Substitutions in a nanobody against a Coprococcus comes DNA-binding protein

The target is a helix-turn-helix DNA-binding protein from Coprococcus comes, or possibly one domain of it: MCIITFYGKQYLSMKILLSKIMYEHNLSIRQVALICGLSPATIQKVMKEGSNPTIRTLAMISKGLKVPITDLFDLEE

The starting binder is a 113-residue nanobody (VHH): EVQLVESGGGVVQPGGSLRLSCVASRIDVSKVIMAWYRQTPGNQRDWLATIWRLGSASYADSVKGRFTVSRDNAKNTVYLQMNSLRPEDTALYYCRDLKYDYWGQGTLVTVSS

In silico complex, binder last:
Amino acid sequence: MCIITFYGKQYLSMKILLSKIMYEHNLSIRQVALICGLSPATIQKVMKEGSNPTIRTLAMISKGLKVPITDLFDLEE
Amino acid sequence: EVQLVESGGGVVQPGGSLRLSCVASRIDVSKVIMAWYRQTPGNQRDWLATIWRLGSASYADSVKGRFTVSRDNAKNTVYLQMNSLRPEDTALYYCRDLKYDYWGQGTLVTVSS
Repeated sequence: MCIITFYGKQYLSMKILLSKIMYEHNLSIRQVALICGLSPATIQKVMKEGSNPTIRTLAMISKGLKVPITDLFDLEE
Repeated sequence: EVQLVESGGGVVQPGGSLRLSCVASRIDVSKVIMAWYRQTPGNQRDWLATIWRLGSASYADSVKGRFTVSRDNAKNTVYLQMNSLRPEDTALYYCRDLKYDYWGQGTLVTVSS
């Protein structure tokens, strides 16, 4: 469980962008799992709305897909 | 409203080069993920390249090594440098922002044999 806190305001609004990146780049769950060394089930969990993946999981996805880790999520929405 | 305007398309010989521009208004290109696509008649739009918020890029295998995406934040513009063009690169080229899901109207590239 990974909690991101903004001390000036304690509401967290984190959107995981993996599904959108996969759609835009024509990547399947199976492809991403193989590339990143993760199970398909783990990829599916990260893709779900409201997911809260660990930083370690995001780092593995970032390294595998060569996507900057900061582009795997958006905090400004 | 967000507006994306592509330009720089034209007719070029095989092996030639073109540089496409995508000028954005009402969004900051440095704060969104931007991408290039192309479409041939009767087909879906194909992803070509993505420029990430920090400025690195990802490319589809079909264009890797020939196309380069870049960004000029001062001009709020994203570029696609296309080298070693082939007849199969003939298409309507679009830029897209991935935050607000806007598309431009496209710019036509024709590579005549």

The site comprises the target's helical residues L17, K20, I21, E24, H25, L65, T70 and D71, strand residues F73 and D74, and loop residues K66, V67, P68 and E77. All structures and outcomes here are unverified predictions from a structural model, not measurements.

Each step makes substitutions in the working design, the best binder so far. Numbering runs sequentially along each chain, without an antibody scheme.

Step 1. Q: In the binder's CDR2 loop, W52 packs against target I21, H25, V67, P68 and D71. R53 forms salt bridges with target D71 and D74 and hydrogen bonds to the target's backbone, while L54 grazes target T70 and D71. Is W52F/R53M/L54R predicted to bind worse than the starting design? A: Yes, far worse, and it finds no reliable pose. A smaller ring and a lost charge probably undercut this patch, and an arginine one position along does not rescue it.

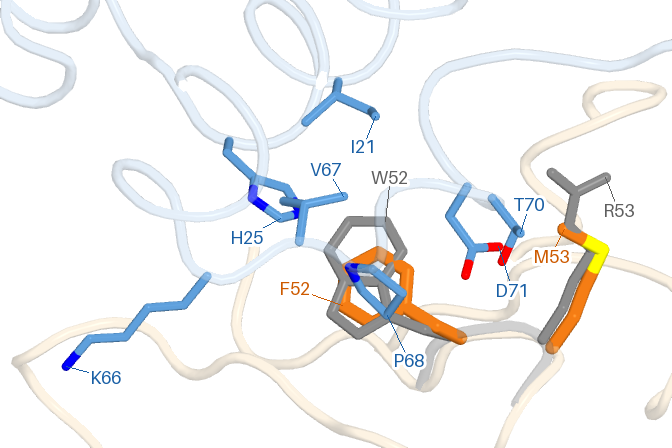
W52F/R53M laid onto the earlier pose near target I21, H25 and D71, with old side chains gray, new ones orange and target residues blue. Dashes in these pictures mark polar contacts in a single prediction; the text goes by what most predictions agree on, which may be fewer bonds.

Step 2. Q: In CDR3, L98 rests against target K20 and E24, and D101 forms a salt bridge with K20 while lying near the like-charged E24. Is L98S/D101G expected to be affinity-enhancing or affinity-reducing? A: Expected to be strongly reducing, with no dependable placement on the target. Shrinking both side chains plausibly sacrifices packing and charge pairing along the target helix.

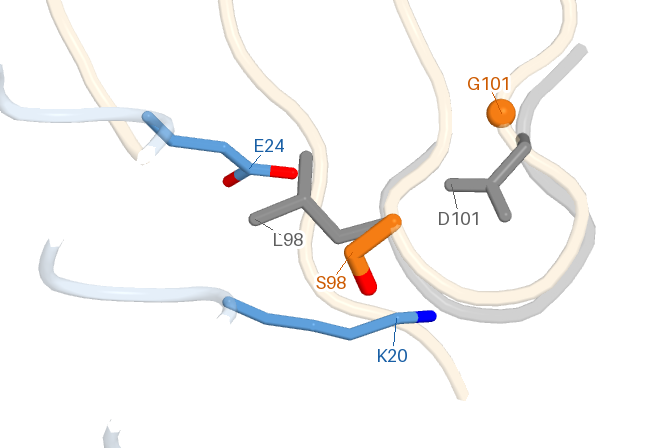
L98S/D101G beside target K20 and E24.

Step 3. Q: I33 in CDR1 packs against target D71. In CDR2, L54 brushes target T70 and D71, and S56 brushes target P68. Claim: I33L/L54I/S56Y is a better predicted binder than the working design. Agree or disagree? A: Disagree; it ranks far lower, and its position is uncertain. Tyrosine may crowd the loop, or the reshaped aliphatic side chains may fit poorly, but the contacts cannot say which.

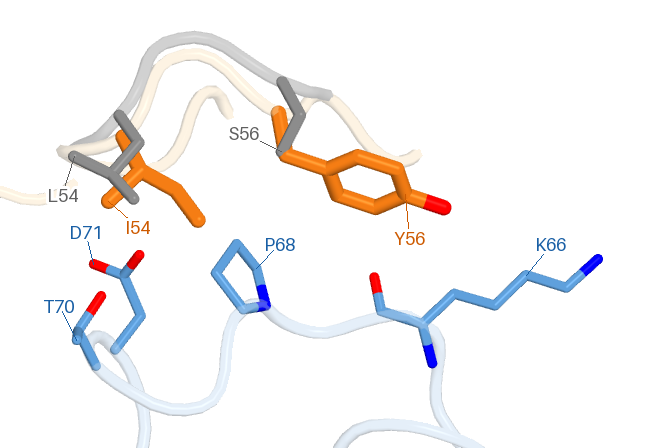
S56Y/L54I overlaid on the earlier pose near target K66, P68, T70 and D71.

Step 4. Q: In CDR2, L54 skims target T70 and D71, and S58 skims target H25 and K66. K99 in CDR3 just reaches target D74, E76 and E77. Is L54G/S58M/K99R a predicted gain or loss for binding? A: Seemingly a gain, and it becomes the working design. R99 packs against target D74 and forms a salt bridge with it, despite the nearby positive charge of target K15. M58 lightly touches target H25, L65, K66 and V67, while G54 grazes D71. The bridge and methionine's longer reach may both help, though neither is tested alone.

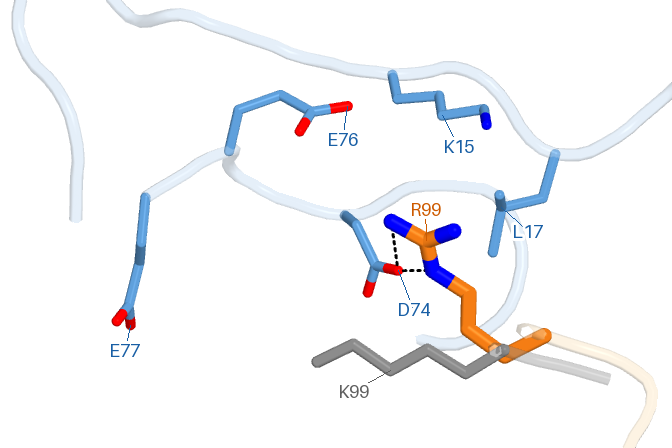
K99R among target K15, L17, D74, E76 and E77.

Step 5. Q: T50 in CDR2 hydrogen-bonds to target H25, R53 pairs with target D71 and D74, and R96 in CDR3 pairs with target E24 near the like-charged K20. Does T50N/R53I/R96M bind worse than the working design in the model? A: Yes, much worse, with no settled binding mode. Removing both arginines probably leaves the target's acidic groups short of partners.

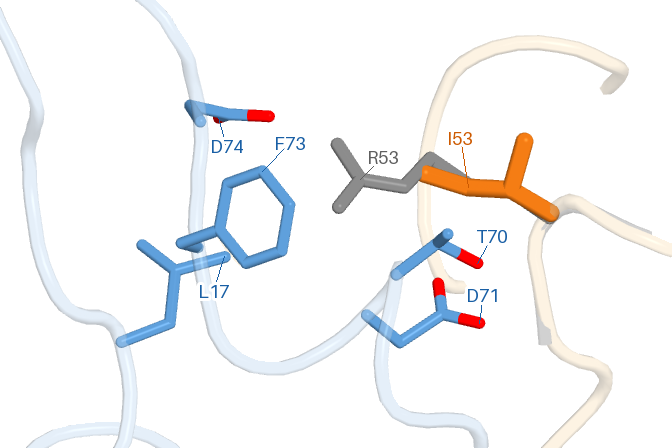
R53I set on the earlier pose beside target T70, D71, F73 and D74.

Step 6. Q: R53 bridges target D71 and D74 and hydrogen-bonds to the backbone of target T70 and F73. R99 also pairs with D74. Is R53Y/R99K expected to enhance or reduce affinity? A: Expected to reduce it sharply, and no convincing complex emerges. Lysine keeps position 99 positive, so the likelier cause is tyrosine, which cannot form salt bridges like arginine.

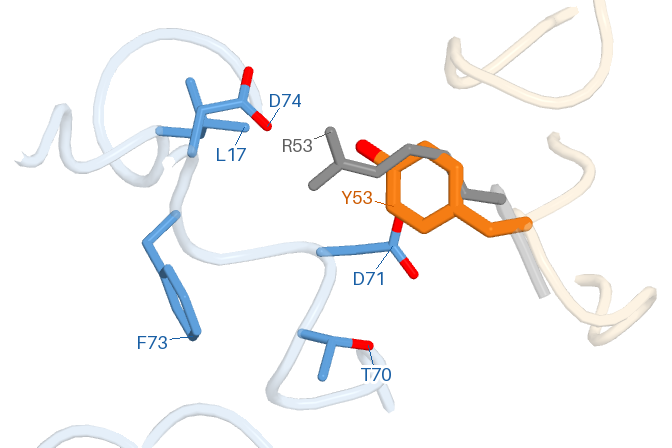
R53Y overlaid on the earlier pose near target T70, D71, F73 and D74.

Step 7. Q: V32 in CDR1 and A57 in CDR2 have no steady target contact, while L98 packs against target E24. Claim: V32K/A57T/L98I improves predicted binding. Agree or disagree? A: Agree, and all three substitutions carry forward. I98 still packs against E24, K32 and T57 make no lasting contact, and binder R99 loses its packing on target D74. These contacts do not explain the gain; an effect on loop shape is possible.

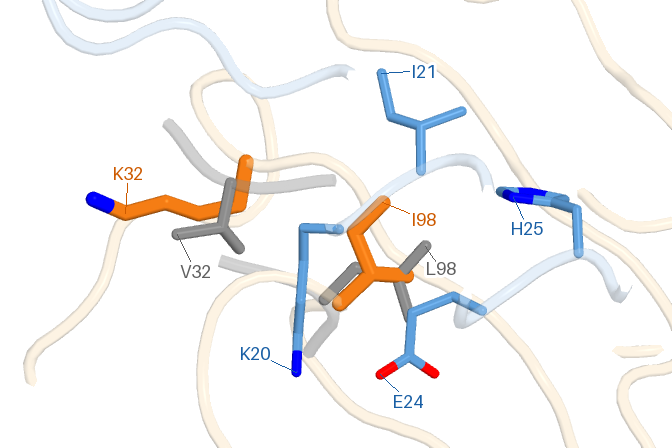
L98I/V32K, shown with target K20, I21, E24 and H25.

Step 8. Q: G54 lightly touches target D71, and D101 forms a salt bridge with target K20. Would you call G54P/D101T a predicted gain or loss? A: Seemingly a heavy loss, with the binder's placement unresolved. Proline restricts the backbone next to binder R53 and threonine lacks the charge to pair with K20, so either could be responsible.

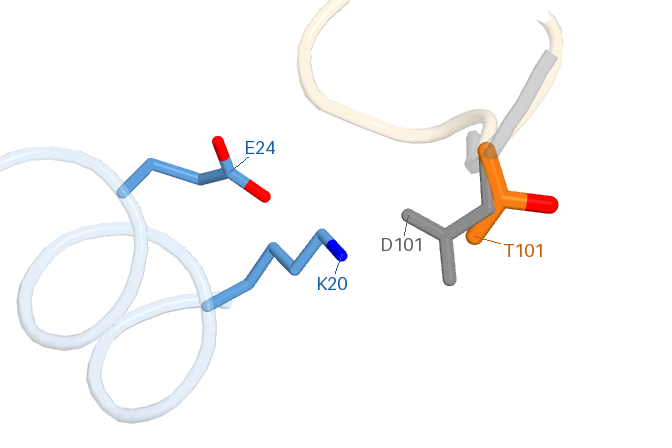
D101T set on the earlier pose beside target K20 and E24.

Step 9. Q: R53 pairs with target D71 and D74, G54 sits at the edge of D71, and R96 pairs with target E24. Is R53T/G54E/R96V a worse predicted binder than the working design? A: Yes, by a wide margin, and it has no trustworthy pose. Losing two positive charges and adding a negative one near D71 probably suits this acidic surface badly.

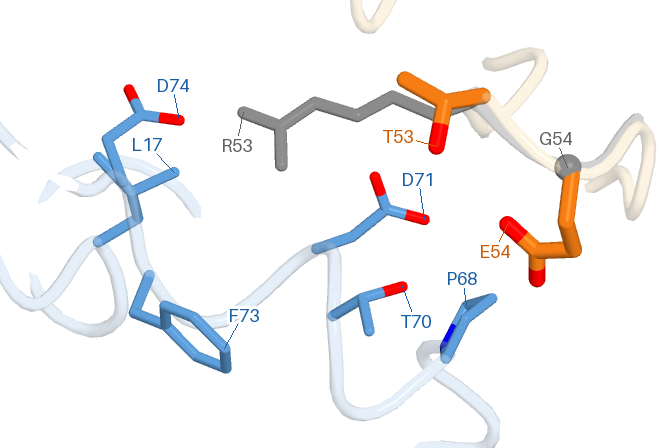
R53T/G54E laid onto the earlier pose near target T70, D71 and D74.

Step 10. Q: T50 packs against target H25 and hydrogen-bonds to it. R53 bridges target D71 and D74, and R96 bridges to target E24. Should T50I/R53K/R96I raise or lower predicted affinity? A: It is expected to lower it greatly, and the model cannot place the binder with confidence. The isoleucines offer neither a hydroxyl for H25 nor a charge for E24. Lysine stays positive but has fewer hydrogen-bond donors than arginine, which may add to the loss.

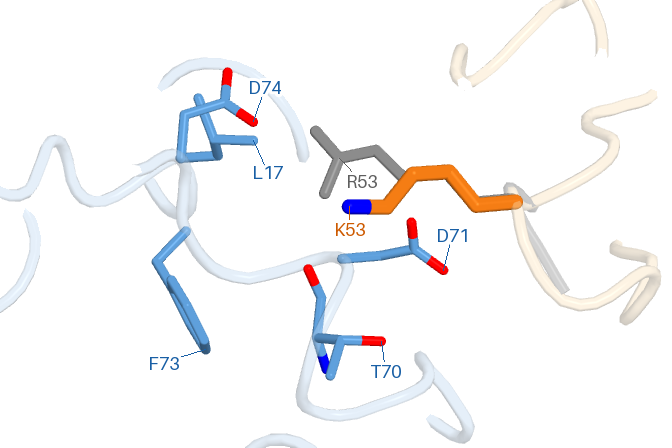
R53K overlaid on the earlier pose beside target T70, D71, F73 and D74.

Step 11. Q: K32 has no steady target contact, M58 grazes target H25, L65, K66 and V67, and R99 packs against target L17 and pairs with D74. Claim: K32L/M58S/R99K binds better in the model. Agree or disagree? A: Disagree; it is predicted to bind far worse. L32 stays out of contact, K99 packs and pairs with D74, and S58 grazes only K66. Binder T50 shifts its hydrogen bond from target H25 to E24, binder W52 loses H25, and binder W47 and R96 gain packing on target E24 and Y23, respectively. The interface seems to slip, perhaps because methionine no longer supports the H25 patch.

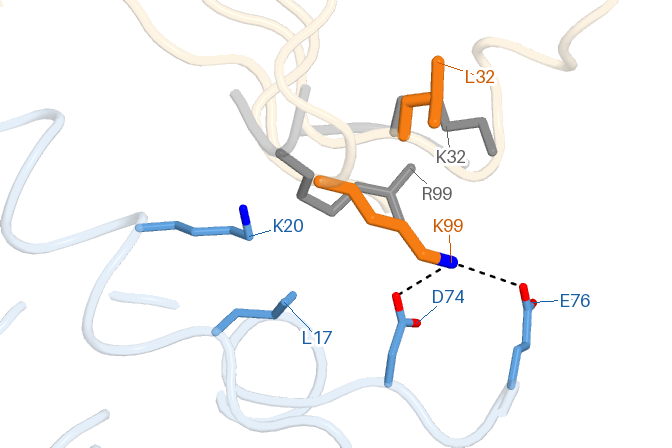
R99K/K32L, shown with target L17, K20, D74 and E76.

Step 12. Q: W52 covers target I21, H25, V67, P68 and D71, while R53 pairs with target D71 and D74. In your view, is W52Y/R53F a predicted gain or loss? A: Seemingly a large loss, with no clear docking arrangement. Tyrosine probably covers less of this partly hydrophobic patch than tryptophan, and phenylalanine gives the aspartates no charged partner.

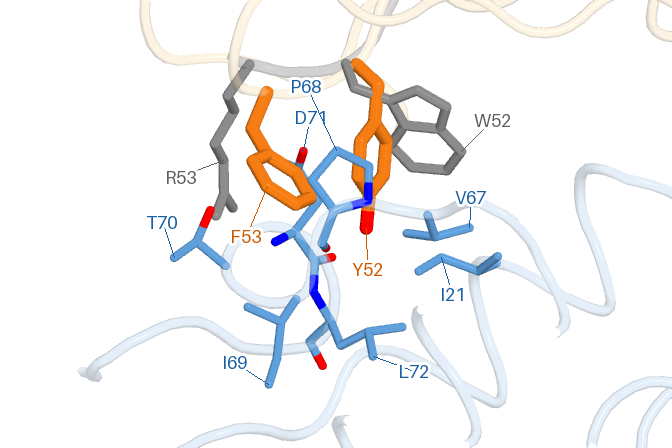
W52Y/R53F set on the earlier pose near target I21, V67, P68 and D71.

Step 13. Q: I33 packs against target D71, T50 hydrogen-bonds to target H25, and Y100 in CDR3 makes no lasting target contact. Is I33F/T50V/Y100N predicted to bind worse than the working design? A: Yes, far worse, and its pose is unreliable. Valine resembles threonine in shape but lacks its hydroxyl, and phenylalanine may crowd D71. An indirect effect of losing Y100 is also possible.

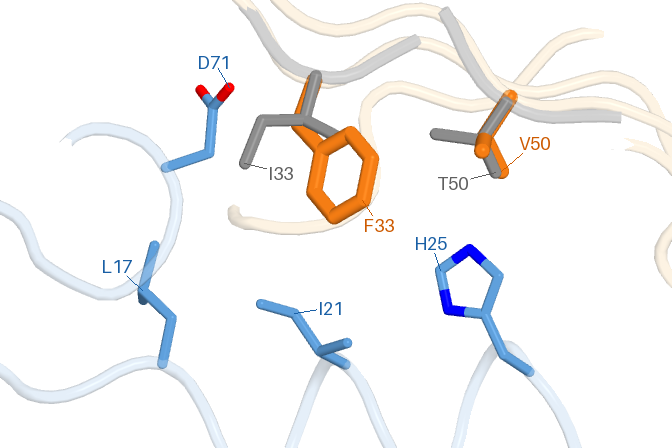
I33F/T50V overlaid on the earlier pose near target I21, H25 and D71.

Step 14. Q: R53 engages target T70, D71 and D74, and I98 lies against target E24. Is R53L/I98E expected to be affinity-enhancing or affinity-reducing? A: Expected to be strongly reducing, with no stable placement found. Leucine cannot make arginine's salt bridges, and the new glutamate may be repelled by E24.

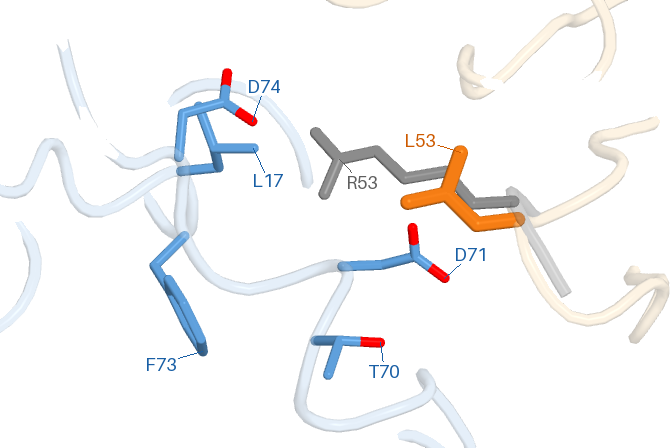
R53L laid onto the earlier pose beside target T70, D71, F73 and D74.

Step 15. Q: I33 rests on target D71, R53 bridges target D71 and D74, and D101 pairs with target K20. Claim: I33Y/R53K/D101Y is the better predicted binder. Agree or disagree? A: Disagree; it fares far worse and yields no credible pose. Added bulk near D71 and the missing partner for K20 are both plausible causes, so lysine at 53 cannot be judged on its own.

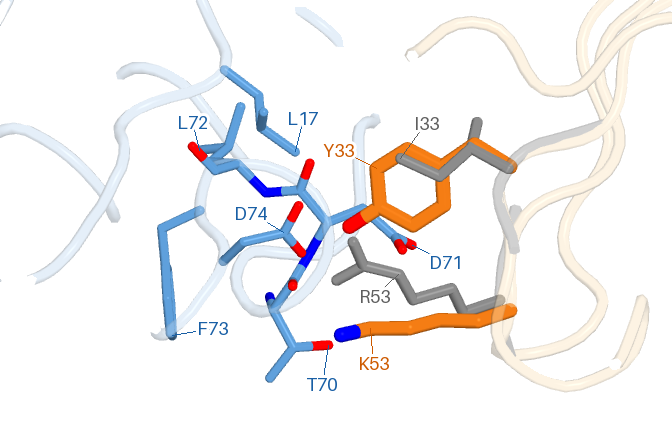
R53K/I33Y set on the earlier pose near target T70, D71 and D74.

Step 16. Q: G54 just touches target D71, and I98 packs against target E24. Is G54Y/I98R a gain or a loss for modelled binding? A: Seemingly a steep loss, leaving the binder's position in doubt. Arginine could in principle pair with E24, but it would also sit near target K20, and tyrosine may be too large for the loop beside D71.

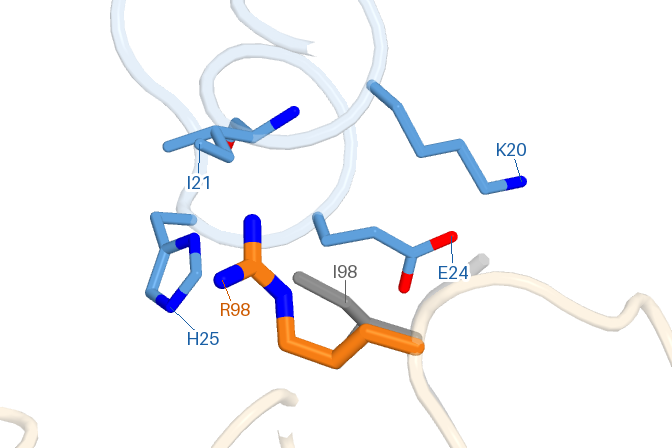
I98R overlaid on the earlier pose beside target K20, I21, E24 and H25.

Step 17. Q: S56 brushes target P68, while R99 packs against target L17 and pairs with D74. Is S56G/R99K predicted to bind worse than the working design? A: No, it is predicted to bind better, and both substitutions are kept. G56 has no steady contact, and K99 retains the salt bridge to D74. Binder G54 gains a backbone hydrogen bond to target D71, binder I98 gains one to target K20, and binder M58 now packs against target H25. Glycine may let CDR2 settle closer, though the two effects are not separated. Lysine at 99 is evidently tolerated, which points toward the other substitutions in steps 6 and 11.

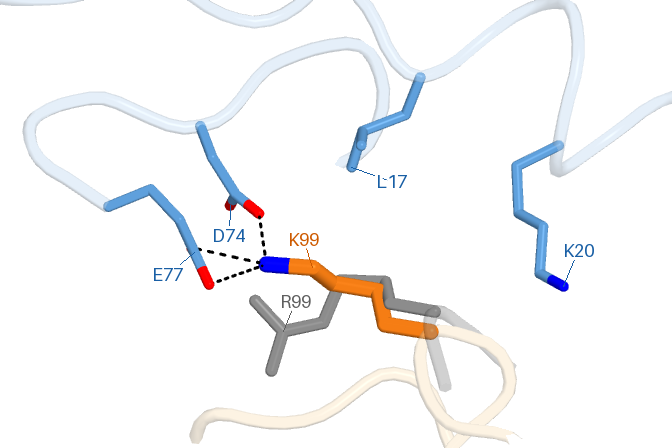
R99K among target L17, K20, D74 and E77.

The best design overall comes from step 17. It carries V32K/L54G/S56G/A57T/S58M/L98I, with position 99 back to its original lysine. It has a confidently modelled interface and is predicted to bind far better than the start.

Final sequence: EVQLVESGGGVVQPGGSLRLSCVASRIDVSKKIMAWYRQTPGNQRDWLATIWRGGGTMYADSVKGRFTVSRDNAKNTVYLQMNSLRPEDTALYYCRDIKYDYWGQGTLVTVSS

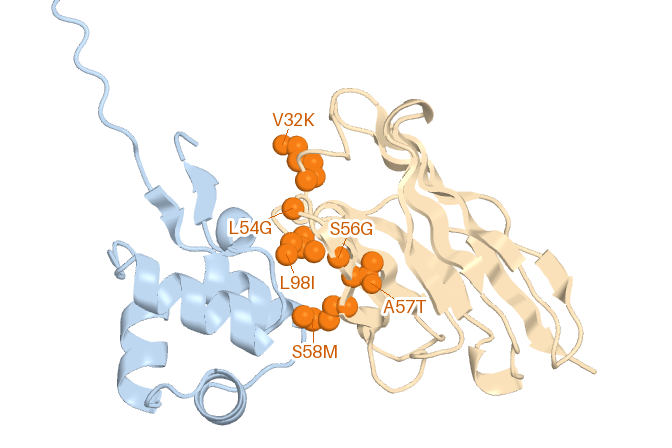
The whole final complex, with the target pale blue, the binder pale orange and side chains that differ from the start as orange spheres.

What does this target want from a binder? The predictions favor positive side chains facing its acidic residues: arginine at binder position 53 for target D71, D74 and the nearby backbone, arginine at 96 for target E24, and lysine or arginine at 99 for D74. They also favor tryptophan at 52 across target I21, H25, V67 and P68. Target H25 is further held by binder T50's hydrogen bond and by packing from M58 and framework W47, while framework Y37 hydrogen-bonds to target E24.

Around these, the predictions favor isoleucine at binder 33, an aliphatic residue at 98 and glycines at 54 and 56. Aspartate at 101 also seems worth keeping, although its salt bridge to target K20 is not among the final contacts. They disfavor replacing binder T50, W52, R53 or R96, placing aromatic rings at 33, 54 or 56, and putting a charge at 98. Every step changes several residues together, so each single-position preference remains an inference.